# Designing a nanobody against a cupin domain-containing protein

The target is a cupin domain-containing protein from Actinomycetes; the sequence shown may be one domain of it.

Target sequence: MELTKTTNAEFRFGEFGPGYVMRGPLTDFGVVQLRPGDDASNHYHANIEETFVVIEGQATVWIDCQQSHDLNVGDIVRCDPGEMHYFVNNSDVVFRAVFVKAPYDPADGVQVPWTPGDPIPTDAISTAKGAAA

Starting nanobody: QVQLVETGGGLVQAGGSLRLSCVASGGILSFDAMGWFRQAPGKERDFVAGIDIGFSITYYQDSVKGRFTISRDNAKNTVYLQMNSLKPEDTAVYYCKAVRGPNLGTDDEYDVWGRGTLVTVSS

In silico complex, binder last:
């Protein structure tokens, strides 16, 4: 049995980024924190299902570089394998979400450079969907 | 043990581009995060850019946002820093850092540093 708190997260970049709190053997569990103006780079996982539970603040998630969703406390979003996701905090307050990755695979991540306003990377989206299949 | 080797430094005119490479001898997947720091003569070593290896979240110092891009290639065990629109104030020795801990920005006895590569930007 392991017990911890979301407030024990130590963020990768000091005051923001991911902070892993329980790693493996089956899941990777942590908190992601974005300050006003921070973003999380567009990426996908070939085999990982990644779920976010918003516990503080607001942010926008872009899925497959096409659809955006505004996130508020209590919202739960799941990114399936092969689904690109990009987060941005355009609000004036800190954003925090619990994330869970399953299965545990710290090597499963593919960057796809894109931000809102860029052309939709149709070939890369097709590649990501094929990798997940 | 794991070693970090930077390459790609050199002399470039203002407005030019360089790509730095940092090869990790044991592979980058053995680390939780990697990043680039730089030290200009007479100055302290400053953070430039970082990447979380597992989550692929990136962070940039404000002065390089929009000009520099950090990326990785797992197959080549390499982290890159693409530097565009270079300015004379970007002149520094650039160091690669890798950590197996929670925080990229703090000094820990188990952190791994490269030996650095010199970037000189002439006006």
């Amino acid at each position: 049995m392991e017990l911890t708190k979301t407030t024990n997260a130590e963020f990768r970049f000091g005051e923001f980024g991911p902070g892993y709190v329980m790693r493996g053997p089956l899941t990777d569990f942590g908190v992601v924190q974005l300050r006003p103006g921070d973003d999380a780079s567009n990426h996908y996982h070939a085999n990982i299902e990644e779920t976010f539970v918003v516990i503080e603040g607001q942010a926008t998630v872009w899925i497959d570089c096409q659809q955006s969703h505004d996130l508020n406390v209590g919202d739960i979003v799941r990114c399936d394998p092969g689904e690109m996701h990009y987060f941005v905090n355009n609000s004036d307050v800190v954003f925090r979400a619990v994330f869970v990755k399953a299965p545990y695979d710290p090597a499963d991540g593919v960057q796809v450079p894109w931000t809102p306003g860029d052309p939709i990377p149709t070939d890369a989206i097709s590649t990501a969907k094929g990798a997940a299949a | 043990q794991v070693q970090l080797v930077e390459t790609g430094g050199g002399l470039v005119q203002a407005g030019g581009s360089l790509r730095l490479s940092c090869v990790a001898s044991g592979g980058i997947l053995s680390f939780d995060a990697m990043g680039w720091f730089r030290q200009a003569p007479g100055k302290e070593r400053d953070f430039v850019a970082g990447i979380d290896i597992g989550f692929s979240i990136t962070y940039y110092q404000d002065s390089v946002k929009g000009r520099f891009t950090i990326s990785r290639d797992n197959a080549k065990n390499t982290v890159y820093l693409q530097m565009n629109s270079l300015k004379p104030e970007d002149t520094a020795v650039y160091y690669c850092k890798a950590v197996r801990g929670p925080n990229l920005g703090t000094d820990d006895e188990y952190d791994v540093w490269g030996r650095g590569t010199l970037v000189t930007v002439s006006s």

Every structure and every effect on binding described here is computed by a structure prediction model; none was measured in a laboratory. Residues are numbered sequentially along each chain.

## S56T

Position 56 sits in the binder's CDR2 loop, where the parent's S56 rests against the target's H43. The replacement adds one methyl group and keeps the hydroxyl.

Q: What would you expect S56T to do to the strength of binding, if anything?

A: Probably strengthen it, by a plain margin, so T56 joins the parent. In the model, T56 keeps H43, reaches the target's Q111 and gains a backbone hydrogen bond to S41. Nearby, the backbones of T58 and I70 pick up bonds to S41 and Q111. The extra methyl probably helps by covering a little more surface.

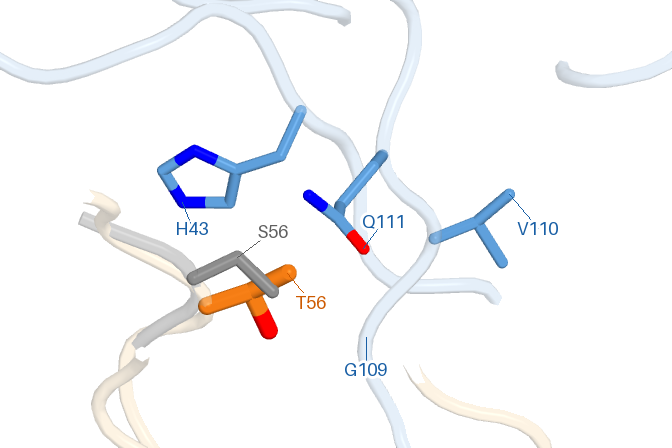
Close-up of S56T, with the old side chain in gray, the new one in orange and the target's H43, G109, V110 and Q111 in blue. In every panel, a dashed line is a polar contact in that particular model; the discussion ignores those that don't recur across predictions.

## G54F

G54, also in CDR2, has no side chain to offer. Its contribution is a backbone hydrogen bond to the target's K101. Phenylalanine puts a large aromatic ring there.

Q: Is the interaction with the target likely to be reinforced by G54F?

A: No, it is likely left as is, and the parent keeps G54. The modelled ring lies against the target's R23 and P106, and the backbone bond to K101 survives. The neighboring F55 loses its contact with E50, which may offset what the ring adds.

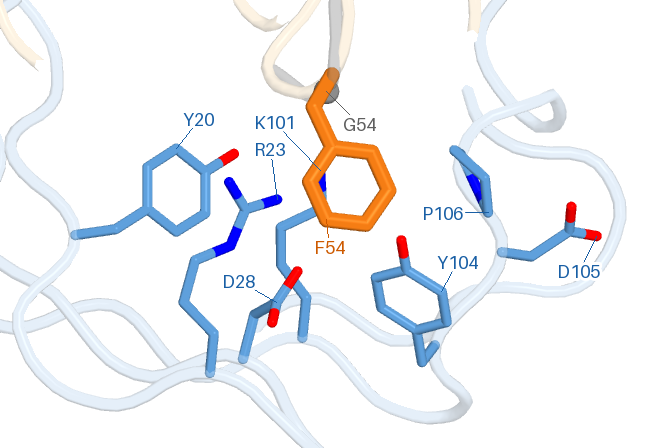
Close-up of G54F, with the target's Y20, R23, K101 and P106 among the residues drawn.

## G50N, Y59L and N103S

Y59 is the main contact here: from CDR2 it stacks against the target's F13 and F16. G50, also in CDR2, only grazes F13, and N103 in CDR3 lightly meets F11, R12 and G14.

Q: What happens to binding of the target when the binder carries G50N, Y59L and N103S?

A: Binding probably deteriorates, and the parent stands. The model finds no reliable placement for this variant, so its new contacts can't be read. Leucine lacks the aromatic ring that faced two phenylalanines, a likely part of the loss, but the three replacements are not separated.

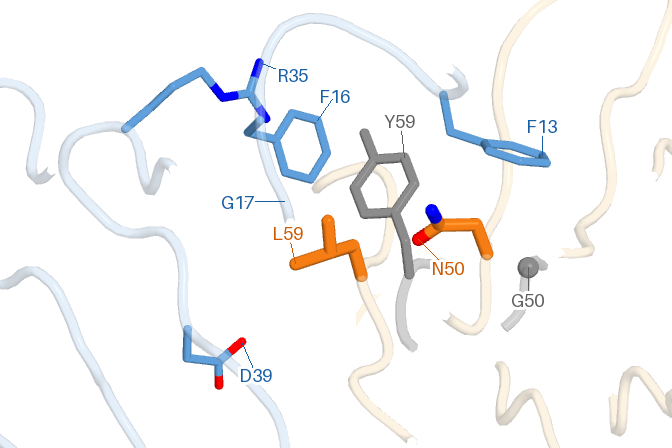
Close-up of Y59L and G50N, with the target's F13, F16 and R35 among the residues drawn.

## D32Y, F55W and N103P

D32 in CDR1 forms a salt bridge with the target's R23. F55 in CDR2 nestles among P18, Y20, H43, E50, F52 and F99, with backbone hydrogen bonds to Y20 and H43. N103 makes only light contact with F11, R12 and G14.

Q: Does combining D32Y, F55W and N103P sacrifice binding strength?

A: Yes, some strength is predicted to be sacrificed, and none of the three is kept. The variant's pose is too uncertain to interpret. Tyrosine carries no negative charge to pair with R23, which could contribute, though the blame can't be divided.

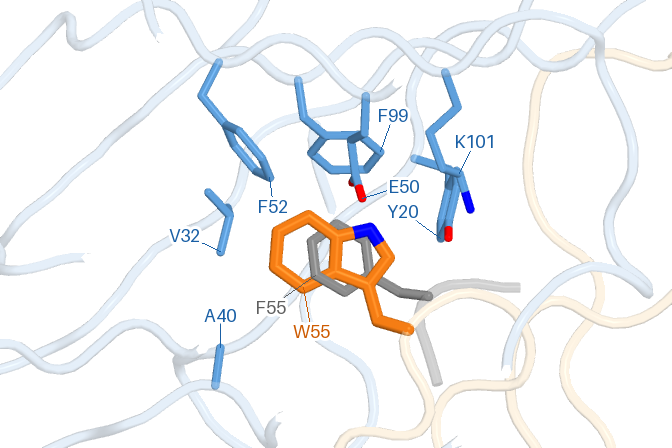
Close-up of F55W, with the target's Y20, E50, F52, F99 and K101 among the residues drawn.

## F55V

This variant tests position 55 alone. The parent's F55 has the same broad set of neighbors as before: the target's P18, Y20, H43, E50, F52 and F99.

Q: Could you tell me whether F55V makes this binder a weaker binder of the target?

A: Yes, a weaker binder, by prediction, so F55 stays. The model offers no dependable view of valine's contacts. Valine is smaller and has no ring, so it probably covers less of this largely aromatic patch.

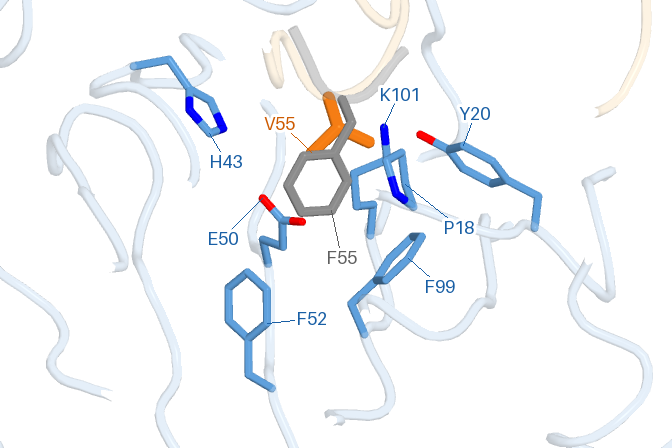
Close-up of F55V, with the target's P18, Y20, H43, E50, F52, F99 and K101.

## I53P, G101S and L104Y

Two of these positions lie in CDR3. G101 makes a backbone hydrogen bond to the target's R12, while L104 pairs backbone to backbone with R12 and sets its side chain against F13. I53, in CDR2, just brushes P106.

Q: Is the variant with I53P, G101S and L104Y likely to gain or lose affinity for the target?

A: It is likely to lose affinity, and by a large margin; the parent is unchanged. No trustworthy pose emerges. Proline restricts the backbone and tyrosine is bulkier than leucine, so either could disturb the loops, but the variant doesn't show which replacement matters most.

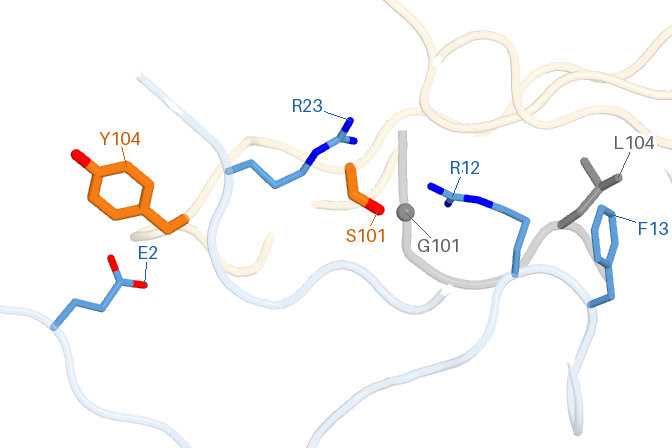
Close-up of L104Y and G101S, laid onto the earlier design's pose, with the target's E2, R12, F13 and R23.

## I51G

I51 is a CDR2 residue with little direct role at the interface, making only slight contact with the target's F13 and Q111. Glycine removes its side chain entirely.

Q: What would you expect I51G to do to binding strength, if anything?

A: Probably weaken it, and severely, so I51 remains. The model can't place the variant with confidence. Since so little target contact was at stake, the isoleucine probably matters more for supporting its own loop, which glycine would leave more flexible.

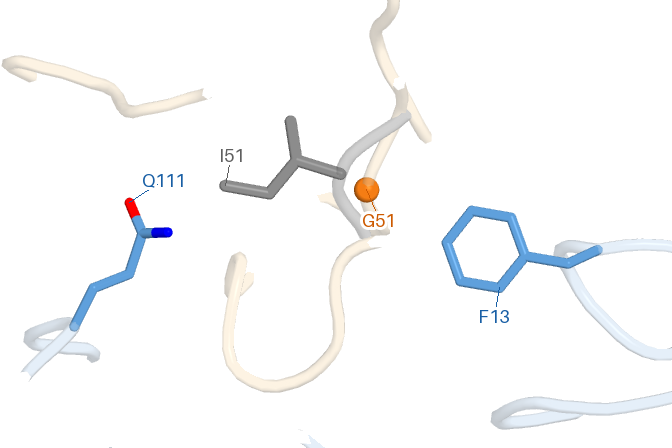
Close-up of I51G, laid onto the earlier design's pose, with the target's F13 and Q111.

## A33G, G54S and T58H

A33 in CDR1 sits against the target's R12. In CDR2, G54 gives its backbone hydrogen bond to K101, and T58 bonds to S41 through both its backbone and its side chain.

Q: Is the interaction with the target likely to be reinforced by A33G, G54S and T58H together?

A: No, it is likely undermined, and badly; the parent carries on. With no settled pose, the new contacts are unknown. Histidine is much larger than threonine and may not suit the place beside S41, but that remains a guess within a triple change.

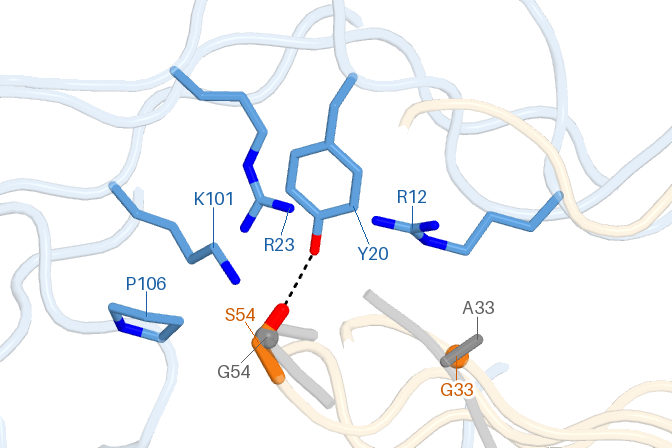
Close-up of G54S and A33G, with the target's R12, Y20, R23, K101 and P106.

## S30R, A33G and T56S

S30 in CDR1 has no stable contact with the target. A33 lies against R12, and T56 holds H43 and Q111 along with its backbone bond to S41.

Q: What happens to binding when the binder carries S30R, A33G and T56S?

A: Binding probably deteriorates, so the parent keeps all three residues. R30 still finds no partner, and G33 scarcely meets R12. S56 retains H43 but loses Q111 and the bond to S41, and the backbone bonds of T58 and I70 vanish too. The smaller serine is a likely contributor, in line with the gain from S56T, though it isn't isolated here.

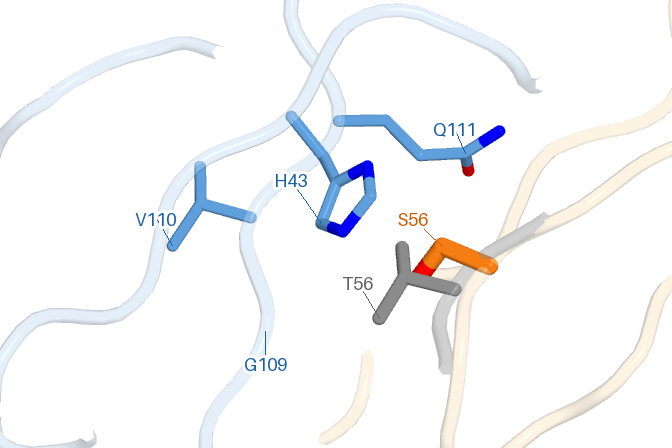
Close-up of T56S, with the target's H43, G109, V110 and Q111.

## T56V

Position 56 is now changed by itself. T56 touches the target's H43 and Q111 and makes a backbone hydrogen bond to S41. Valine has a similar shape but swaps the hydroxyl for a methyl.

Q: Does T56V sacrifice binding strength?

A: No, strength is predicted to improve, and by a large margin. V56 enters the parent. It keeps H43 and Q111 and adds G109, while Y59 gains a hydrogen bond to R35 and I57 reaches F16. Some backbone bonds disappear, including the one to S41. Valine's less polar surface may suit this spot, but the contacts don't fully explain so big a gain.

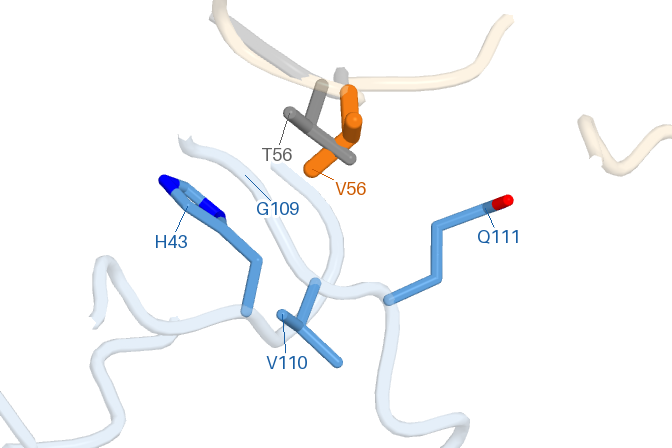
Close-up of T56V, with the target's H43, G109, V110 and Q111.

## G54S, I57V and P102V

In this parent G54 lies close to several target residues without a firm contact. I57, in CDR2, covers F16 and A40. P102, in CDR3, rests on E10 and makes a backbone hydrogen bond to R12.

Q: Would you say G54S, I57V and P102V make this a weaker binder of the target?

A: Yes, a weaker binder, the model suggests, and the parent stays put. Yet S54 gains hydrogen bonds to Y20, R23 and K101, and V102 preserves what P102 had. V57 keeps A40 but loses F16, as its shorter side chain might lead one to expect. The contacts as a whole don't settle why the variant falls behind.

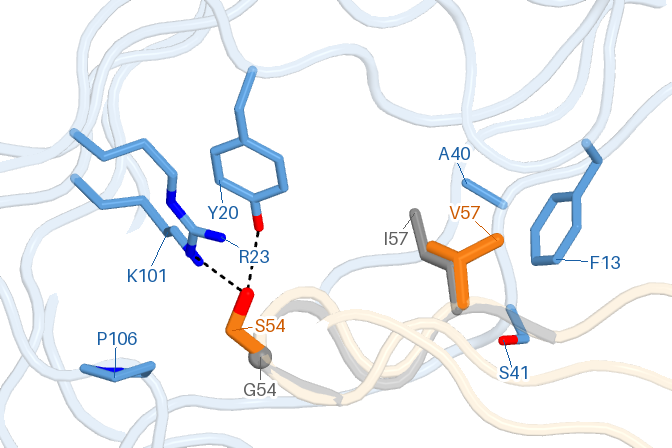
Close-up of G54S and I57V, with the target's Y20, R23, A40, K101 and P106 among the residues drawn.

## F55D

Here F55 spreads over the target's P18, Y20, H43, E50, F52 and F99, and its backbone bonds to H43. Aspartate trades that aromatic surface for a small, negatively charged group.

Q: Is the F55D variant likely to gain or lose affinity for the target?

A: Likely neither; affinity probably holds, and F55 stays in the parent. D55 forms a salt bridge with K101 and a hydrogen bond to Y20, but sits near the like-charged E50. The new polar contacts probably compensate for the lost aromatic ones.

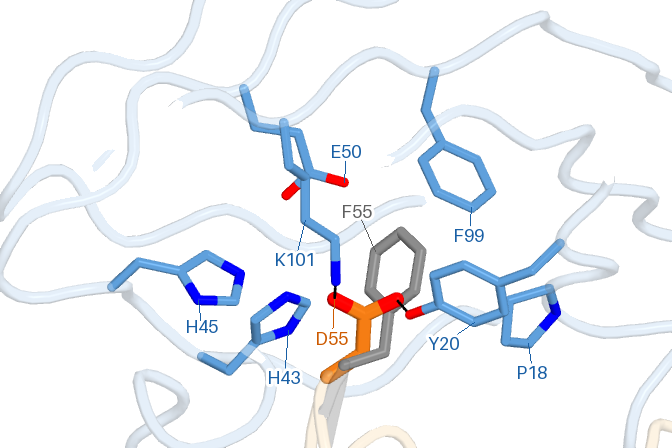
Close-up of F55D, with the target's Y20, H43, E50 and K101 among the residues drawn.

## D52L, Y59R and N103D

D52 in CDR2 forms a salt bridge with the target's R12, touches P18 and bonds to Y20. Y59 stacks on F13 and F16 and bonds to R35. N103 meets F11, R12 and G14 only lightly.

Q: What effect, if any, would you expect D52L, Y59R and N103D to have on binding strength?

A: Probably to weaken it a great deal, so all three are dropped. L52 touches F13 and P18 but can't form the salt bridge. R59 keeps F16 and finds the backbone of D39, yet loses F13 and R35. D103 makes only faint contact with R23. Losing the negative charge opposite R12 is a likely cause, but not a proven or separate one.

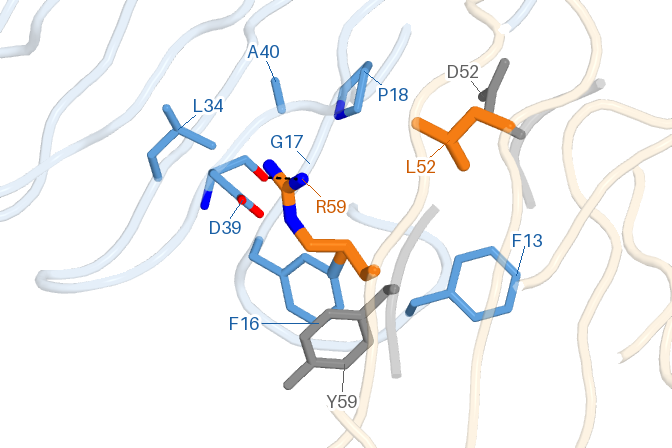
Close-up of Y59R and D52L, with the target's F13, F16, P18 and D39 among the residues drawn.

## L29M, G50A and I53L

L29 in CDR1 leans on the target's A107. G50 and I53, in CDR2, have only marginal contact with F13 and P106 respectively.

Q: Is the interaction likely to be reinforced by L29M, G50A and I53L?

A: No, it is likely undermined, and the parent is retained. M29 actually touches P106 as well as A107, and A50 now meets F13, while L53 changes little. Elsewhere D52 loses Y20, F55 loses H43 and I57 loses F16. These mixed contacts give no clear reason for the decline.

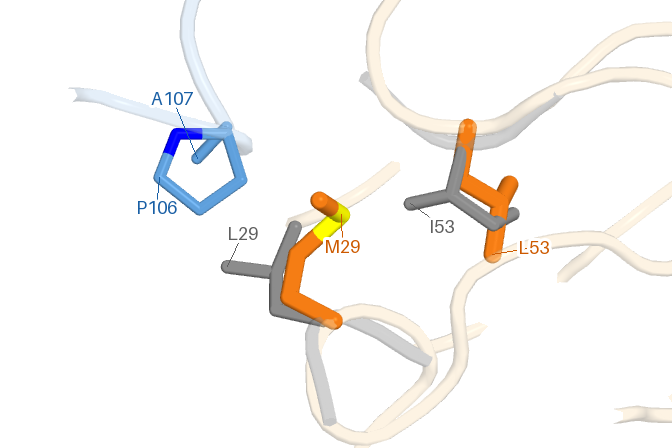
Close-up of L29M and I53L, with the target's P106 and A107.

## L29T, F55D and G105Y

F55D returns in company. L29 rests on A107, F55 covers its wide aromatic patch, and G105 in CDR3 has no lasting contact with the target.

Q: What happens to binding of the target when the binder carries L29T, F55D and G105Y?

A: Binding probably improves, plainly, and all three replacements enter the parent. T29 still touches A107, D55 bonds to Y20 and H43, and Y105 newly covers F13 and G14. D32 also gains a salt bridge with R12. The added aromatic surface of Y105 probably helps. F55D alone was neutral, but the shares of L29T, G105Y and their combination remain unresolved.

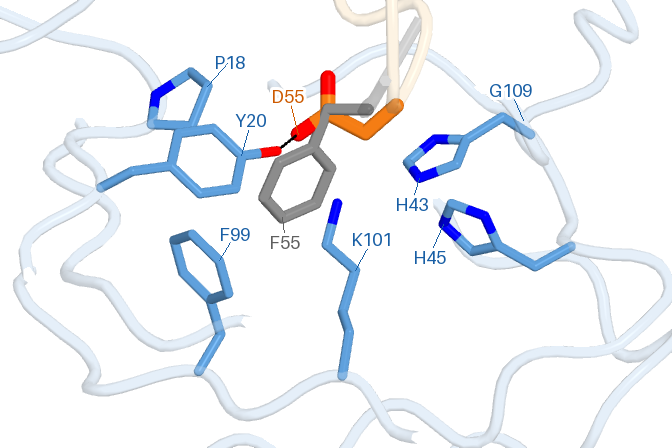
Close-up of F55D, with the target's Y20, H43, K101 and G109 among the residues drawn.

## D32E, V56T and L104M

D32 now makes salt bridges with both R12 and R23. V56 touches H43, G109, V110 and Q111, with a backbone bond to S41. L104 has only a weak contact with R12.

Q: Does the change to D32E, V56T and L104M sacrifice binding strength?

A: No, strength is predicted to improve plainly, and all three are carried forward. E32 preserves both salt bridges, as its matching charge would suggest. T56 holds its place apart from H43. M104 pairs backbone to backbone with R12 and covers F13, a likely help, though no single replacement can claim the gain.

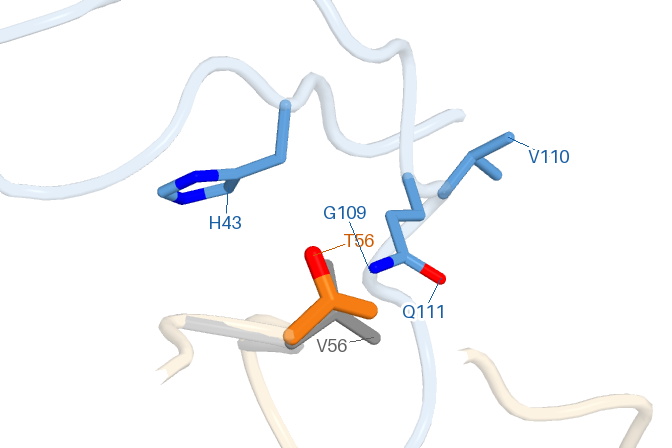
Close-up of V56T, with the target's H43, G109, V110 and Q111.

## G101Y

G101, in CDR3, now has only a passing contact with the target's R12. Tyrosine would put a large aromatic side chain in its place.

Q: Can you tell me whether G101Y makes this binder a weaker binder of the target?

A: Yes, far weaker, according to the model, so G101 remains. The variant has no pose worth reading contact by contact. The likeliest reason is size: the loop may have no room for a bulky side chain here.

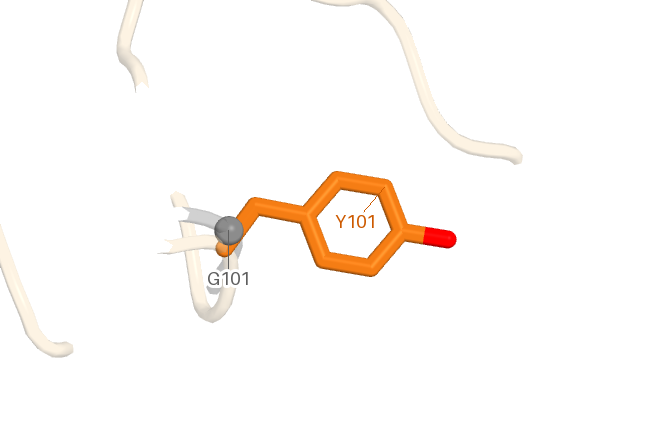
Close-up of G101Y, where no target residue is close enough to be drawn.

## The final design

The best design is the parent that entered the G101Y comparison. It differs from the start by L29T, D32E, F55D, S56T, L104M and G105Y, and is predicted to bind far more strongly.

Final nanobody: QVQLVETGGGLVQAGGSLRLSCVASGGITSFEAMGWFRQAPGKERDFVAGIDIGDTITYYQDSVKGRFTISRDNAKNTVYLQMNSLKPEDTAVYYCKAVRGPNMYTDDEYDVWGRGTLVTVSS

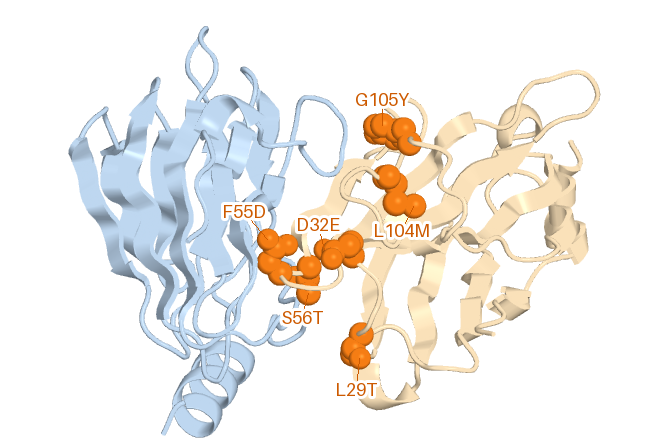
The whole final complex, with the target in pale blue, the binder in pale orange and the side chains that differ from the start as orange spheres.

## What this target wants from a binder

The predictions favor negative charge facing the target's R12 and R23. D52 and either aspartate or glutamate at 32 supply it; the variants that removed either charge fared worse, though always alongside other changes.

They also favor covering F13 and F16. Y59 does this in CDR2, and Y105 and M104 add cover over F13 from CDR3. Leucine and arginine at 59 both appeared in losing combinations, so tyrosine is the safer choice.

At 56, a compact branched side chain looks best. Threonine beat serine directly, and valine then beat threonine, but threonine returned within a stronger combination, so the choice between them seems to depend on the surroundings. At 55, phenylalanine and aspartate are about equal when swapped alone, one through aromatic contact and the other through polar contact. Valine offers neither and did worse.

Some positions call for restraint. Keep G101 small, since tyrosine alone was very costly and serine appeared in a failed combination. Keep I51, which seems to matter despite its slight target contact. G54 tolerated phenylalanine without benefit, while serine there appeared only in losing combinations. Finally, more contacts did not always mean a better prediction, so a new contact is best treated as a clue, not a guarantee.